# Nanobody design against a Planctomycetota nucleotidyltransferase domain

The target was a nucleotidyltransferase domain-containing protein from Planctomycetota, possibly just one domain of it.

Target sequence: MIEKAHVNGNGADRHLLAQCKAAICEVAPEAHVVLYGSRARGDARDDSDYDLLVLVDREVDVSLERAIVDRLAPLEARTGKALTTLVYNRTQWNSPLYRAMPLHQSVAREGRTL

Starting nanobody (VHH): EVQLVESGGGLVQPGGSLRLSCTTSTSISSLLSAGWYRQAPGKQRELVASIYYNGKTIYADSMKGRFTISRDNARNTVFLEMNNLTTEDTAVYYCNAIFFSLLGGRRRYWGQGTQVTVSS

The target's site combined a helical stretch from Val62 to Ala77, a strand from Leu83 to Tyr88, and nearby loops, including the acidic Asp46 to Asp49. Numbering is sequential along each chain, rather than by an antibody scheme. All structures and binding outcomes here were predicted by computer, not measured.

## 1. Arg108Phe

Grafting Arg108Phe onto the starting design greatly loosened its predicted grip. This CDR3 arginine had formed a salt bridge with target Glu76, touched Ala82, and hydrogen-bonded to Thr84 and the Leu83 backbone. Phenylalanine offers neither charge nor side-chain hydrogen bonds, which probably explains why no reliable complex emerged.

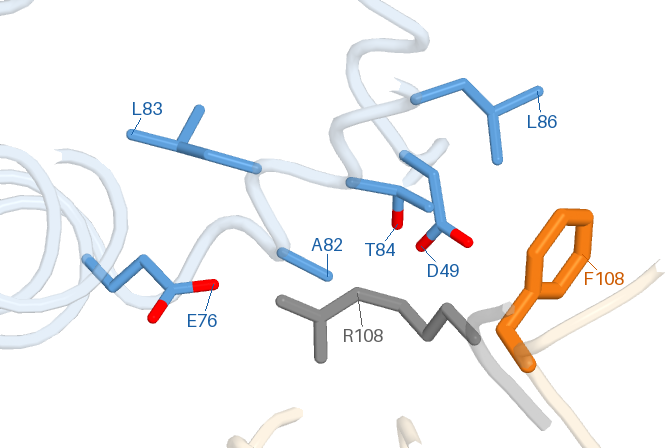
Arg108Phe near target Glu76, Leu83 and Thr84, with the old side chain gray, the new one orange and target residues blue. Dashes in these pictures mark polar contacts in a single prediction; the description keeps to bonds found in a majority of the models.

## 2. Tyr52Arg, Tyr53Ile, Gly105Arg, Arg108Val

Where Tyr52Arg, Tyr53Ile, Gly105Arg and Arg108Val were made, predicted affinity fell sharply. Besides Arg108, the binder gave up both CDR2 tyrosines, which had covered target Arg66, Val69, Asp70 and Ala73. Its placement became uncertain, and no single change could be blamed.

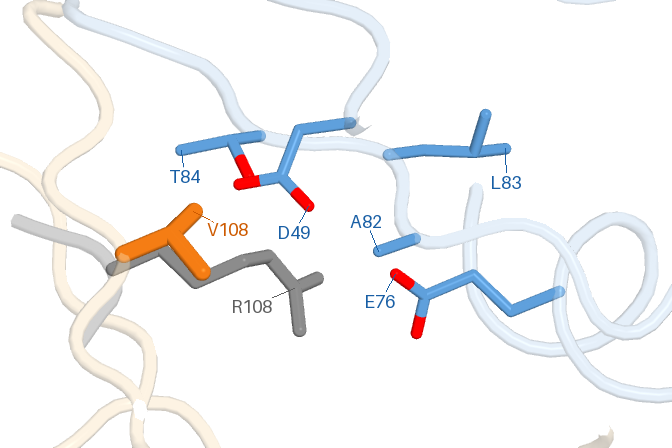
Arg108Val, overlaid on the earlier pose, near target Glu76 and Thr84.

## 3. Arg108His

The binder with Arg108His was a far weaker predicted hit than the current lead. No dependable binding mode was found. Histidine is polar but shorter and mostly uncharged, so it probably could not bridge target Glu76 and the strand as arginine had.

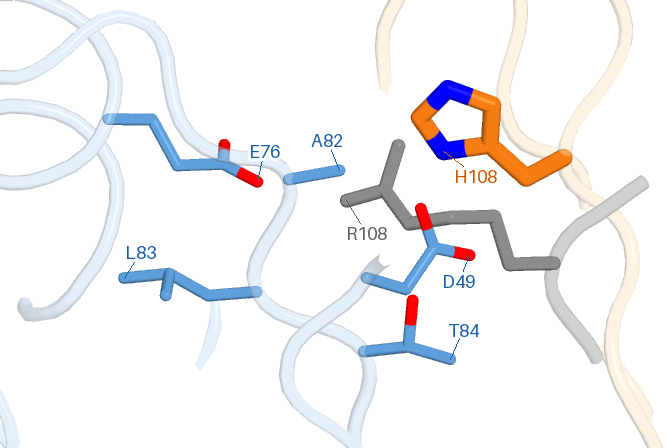
Arg108His near target Glu76, Leu83 and Thr84.

## 4. Tyr53Phe

Tyr53Phe and the current lead were about equivalent in predicted binding. The ring still lay against target Arg66 and Asp70 but lost its hydrogen bond to Asp70. Binder Lys56 gained a salt bridge to that aspartate, perhaps compensating. The change was not kept.

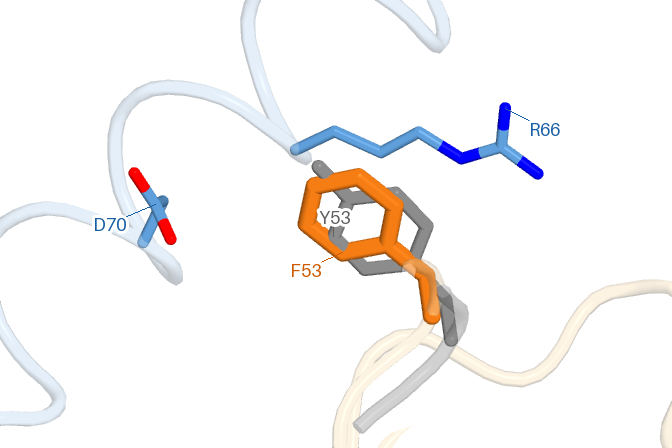
Tyr53Phe beside target Arg66 and Asp70.

## 5. Asn54Asp, Ile58Leu, Phe100Tyr, Leu103Pro

The variant with Asn54Asp, Ile58Leu, Phe100Tyr and Leu103Pro roughly kept its predicted affinity. In CDR2, position 54 lost a faint contact with target Asp70, and position 58 shifted from Ala77 to Ala73. In CDR3, Tyr100 reached target Glu65 as well as Val62, while position 103 still had no lasting partner. The set was not adopted.

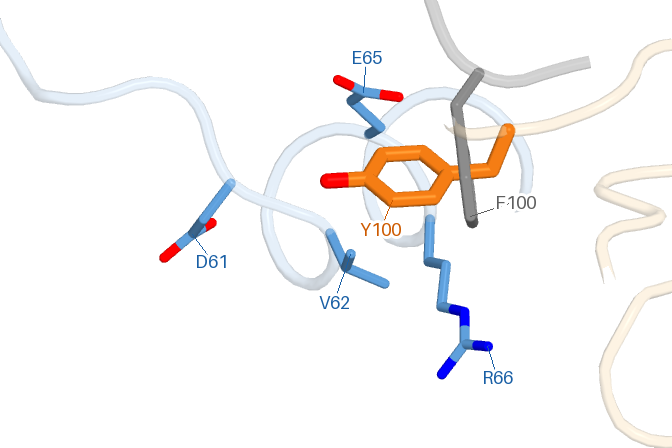
Phe100Tyr near target Val62 and Glu65.

## 6. Ser101Glu

The Ser101Glu variant was expected to bind about as strongly as the current lead. Hydrogen bonds from this CDR3 position to target Glu65 disappeared, while binder Arg106 came to rest against Glu65. Those bonds thus seemed dispensable, but the lead stayed unchanged.

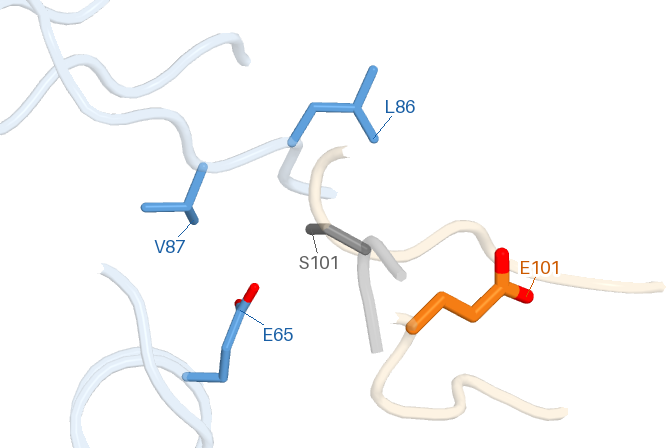
Ser101Glu near target Glu65, Leu86 and Val87.

## 7. Ser30Gly, Ile98Glu, Phe100Trp, Gly104Ser

Introducing Ser30Gly, Ile98Glu, Phe100Trp and Gly104Ser greatly weakened the modelled grip. No trustworthy complex formed. Binder Glu98 may have put charge near the target's hydrophobic Leu83, or Trp100 may have crowded Val62, but neither was tested alone.

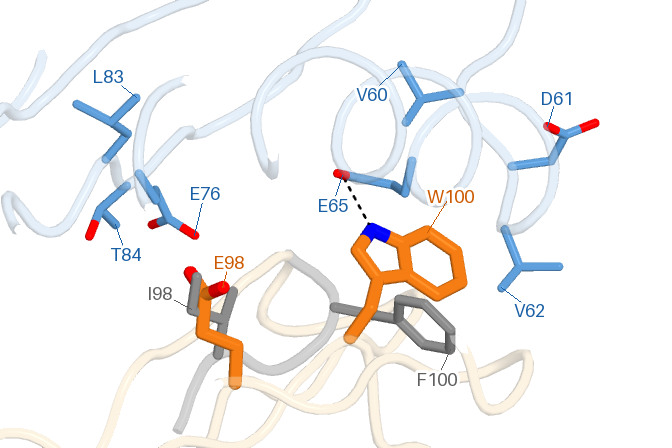
Phe100Trp and Ile98Glu near target Val62, Glu65 and Leu83.

## 8. Phe100Tyr

Where Phe100Tyr was made alone, predicted affinity climbed. The ring kept its contact with target Val62 and added Glu65. A hydroxyl-tipped ring plausibly suited this boundary between nonpolar and charged surface. This variant became the current lead.

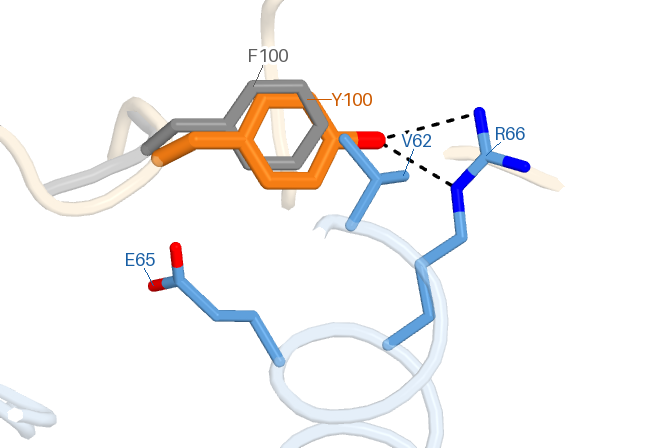
Phe100Tyr beside target Val62, Glu65 and Arg66.

## 9. Ser33Tyr, Ala34Met, Tyr100Phe, Gly105Pro

The binder with Ser33Tyr, Ala34Met, Tyr100Phe and Gly105Pro was a much weaker predicted hit. It could not be placed reliably. Phe100 had been tolerated before, so suspicion fell on the added bulk in CDR1 or on proline stiffening CDR3 near target Leu86 and Tyr88.

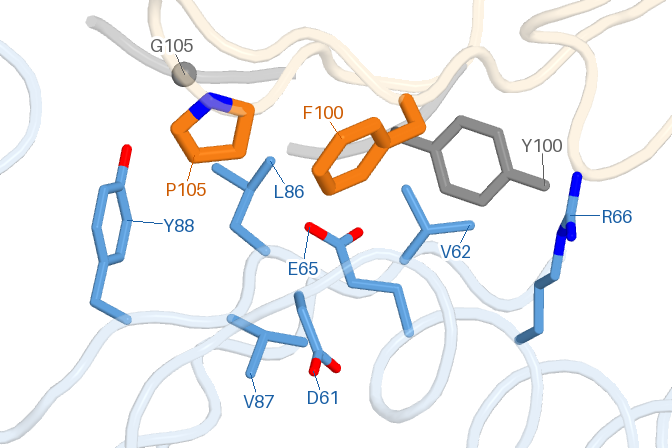
Tyr100Phe and Gly105Pro near target Val62, Glu65, Leu86 and Tyr88.

## 10. Tyr52Phe, Gly105Lys, Arg106Thr, Arg108Asn

Against the current lead, Tyr52Phe, Gly105Lys, Arg106Thr and Arg108Asn together were predicted to be far weaker. Binder Tyr52 had by then acquired a hydrogen bond to target Glu76, so replacing it and Arg108 removed both groups bonding to that glutamate. This may explain the lack of a credible complex, although the changes were not separated.

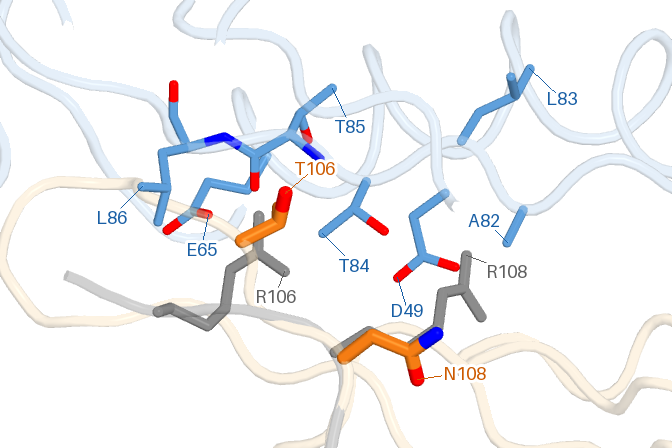
Arg108Asn and Arg106Thr, overlaid on the earlier pose, near target Leu83 to Leu86.

## 11. Leu32Tyr, Tyr100Ala, Arg106Phe, Arg107Asn

The variant with Leu32Tyr, Tyr100Ala, Arg106Phe and Arg107Asn lost much of its predicted affinity. The two arginines had only grazed the target strand, whereas CDR1 Leu32 had nestled against target Glu65, Arg66 and Val69. Enlarging Leu32 while removing the ring at 100 may have spoiled the helix fit; no convincing arrangement was found.

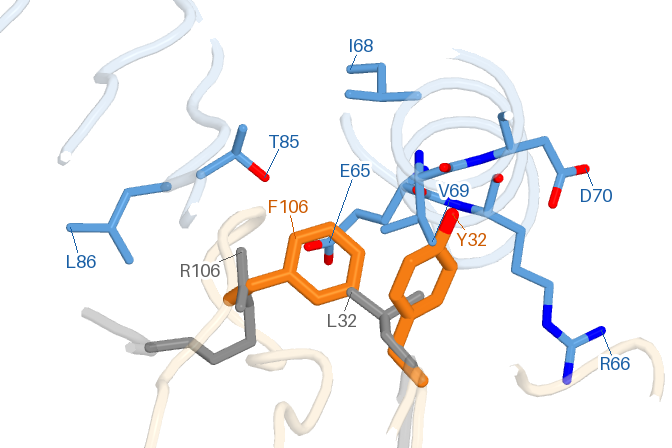
Leu32Tyr and Arg106Phe, overlaid on the earlier pose, near target Glu65, Val69 and Leu86.

## 12. Arg106Gly

The Arg106Gly variant was expected to bind more strongly than the current lead. Arginine had only brushed target Thr85 and Leu86, and glycine brushed these and Thr84. The contacts hardly explained the gain, though a more flexible CDR3 may have settled better. This became the current lead.

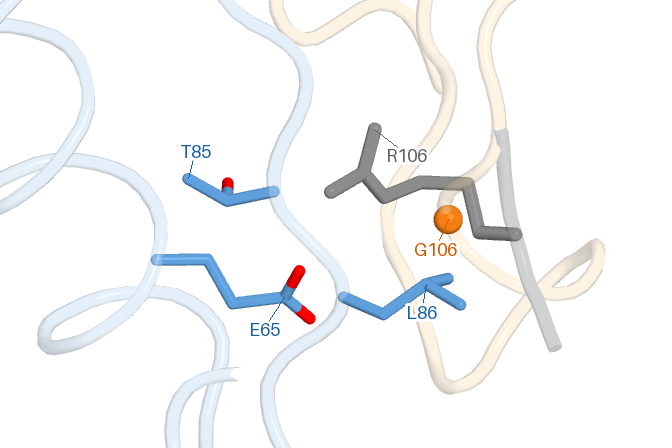
Arg106Gly near target Glu65, Thr85 and Leu86.

## 13. Lys56Arg

Grafting Lys56Arg onto the current lead left its predicted grip essentially unchanged. The CDR2 lysine had no consistent partner, while arginine reached target Ala73. That small contact apparently added little, and lysine stayed.

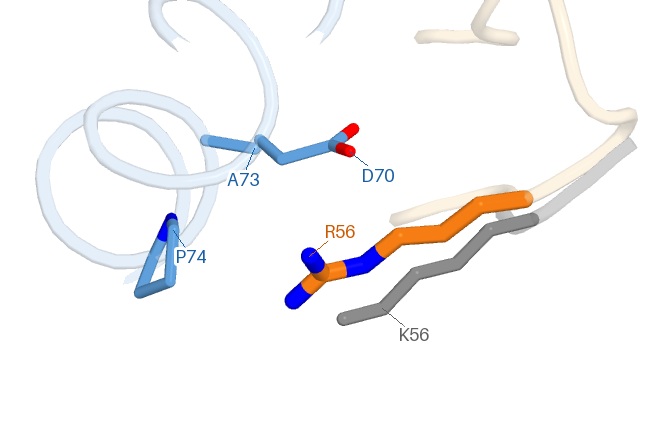
Lys56Arg near target Asp70, Ala73 and Pro74.

## 14. Tyr52Leu, Asn54Asp, Ile58Leu, Tyr100Phe

Where Tyr52Leu, Asn54Asp, Ile58Leu and Tyr100Phe were combined, predicted affinity rose. Binder Leu52 kept target Ala73 but gave up Val69 and the Glu76 hydrogen bond. Binder Leu58 moved from Ala77 to Ala73 and Pro74, while framework Leu47 took over Ala77, plausibly improving the nonpolar fit.

Binder Phe100 lost the hydrogen bond that tyrosine had by then made to target Arg66, and lay against Asp61, Val62 and Glu65. The binder's Gly106 backbone bonded to target Glu65, while Asp54 sat near the like-charged target Asp70. No single change could be credited, and all four entered the current lead.

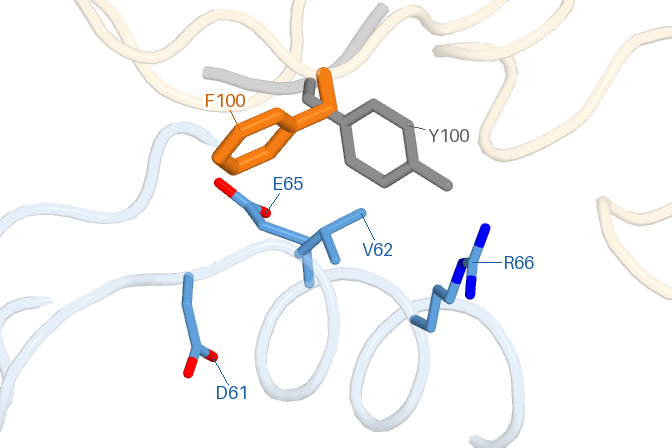
Tyr100Phe beside target Asp61, Val62, Glu65 and Arg66.

## 15. Leu32Phe, Tyr53Asp, Phe100Arg, Arg108Gln

The binder with Leu32Phe, Tyr53Asp, Phe100Arg and Arg108Gln was a far weaker predicted hit. All four positions had contacted the target, and the complex became uncertain. Binder Asp53 may have repelled target Asp70, and neutral Gln108 could not form the Glu76 salt bridge.

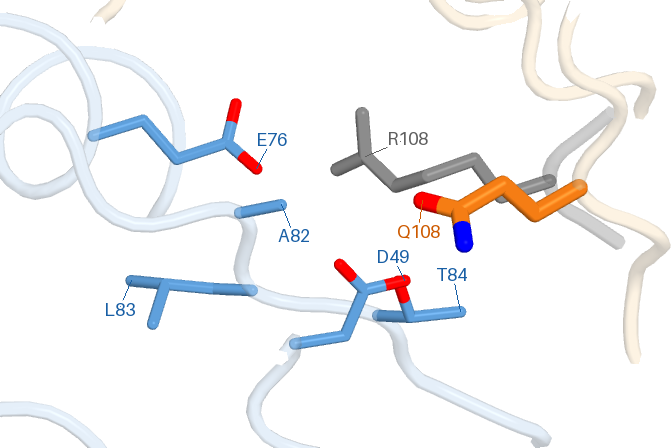
Arg108Gln, overlaid on the earlier pose, near target Glu76 and Thr84.

## 16. Lys56Arg

Lys56Arg and the current lead were again about equivalent in predicted binding. This time arginine formed a salt bridge with target Asp70, and binder Asp54 no longer sat close to that residue. The contacts did not explain why better charge pairing brought no gain, and the change was not kept.

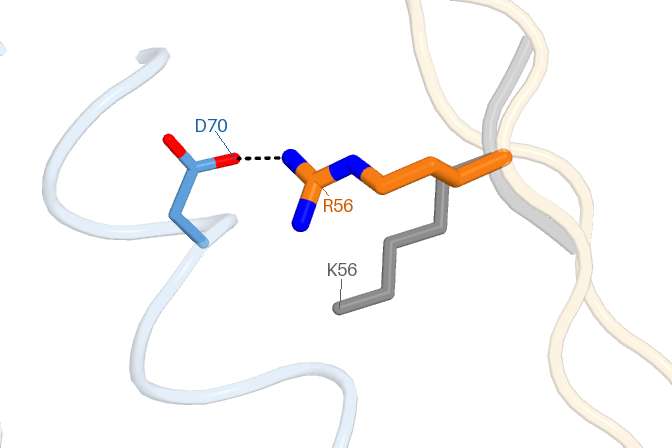
Lys56Arg beside target Asp70.

## What the target favored

Variant 14 was the best overall, with a confidently modelled interface and far better predicted binding than the start. It carried Tyr52Leu, Asn54Asp, Ile58Leu and Arg106Gly.

Final sequence: EVQLVESGGGLVQPGGSLRLSCTTSTSISSLLSAGWYRQAPGKQRELVASILYDGKTLYADSMKGRFTISRDNARNTVFLEMNNLTTEDTAVYYCNAIFFSLLGGGRRYWGQGTQVTVSS

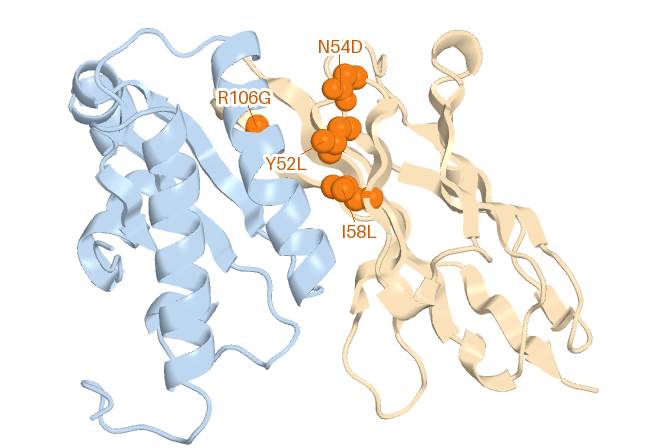
The final complex, with the target pale blue, the binder pale orange and side chains differing from the start as orange spheres.

The predictions most clearly favored binder Arg108, linking target Glu76 to the strand. Every variant replacing it fared far worse, including two single changes. Along the target helix, they favored Leu32 against Val69, a ring at 53 over Arg66 and Asp70, and phenylalanine or tyrosine at 100 against Val62. Leucines at 52 and 58 suited the nonpolar Ala73 region, although only as part of a combination. Glycine was preferred to arginine at 106. Framework Gln39, Gln44 and Arg45 gave the target's acidic loop polar partners, but were never varied.

Extra contacts from binder position 56 brought no predicted benefit. Beyond losing Arg108, the predictions cautioned against larger residues at 32, replacing Gly105 and removing the rings at 53 or 100, though those warnings came only from combined changes.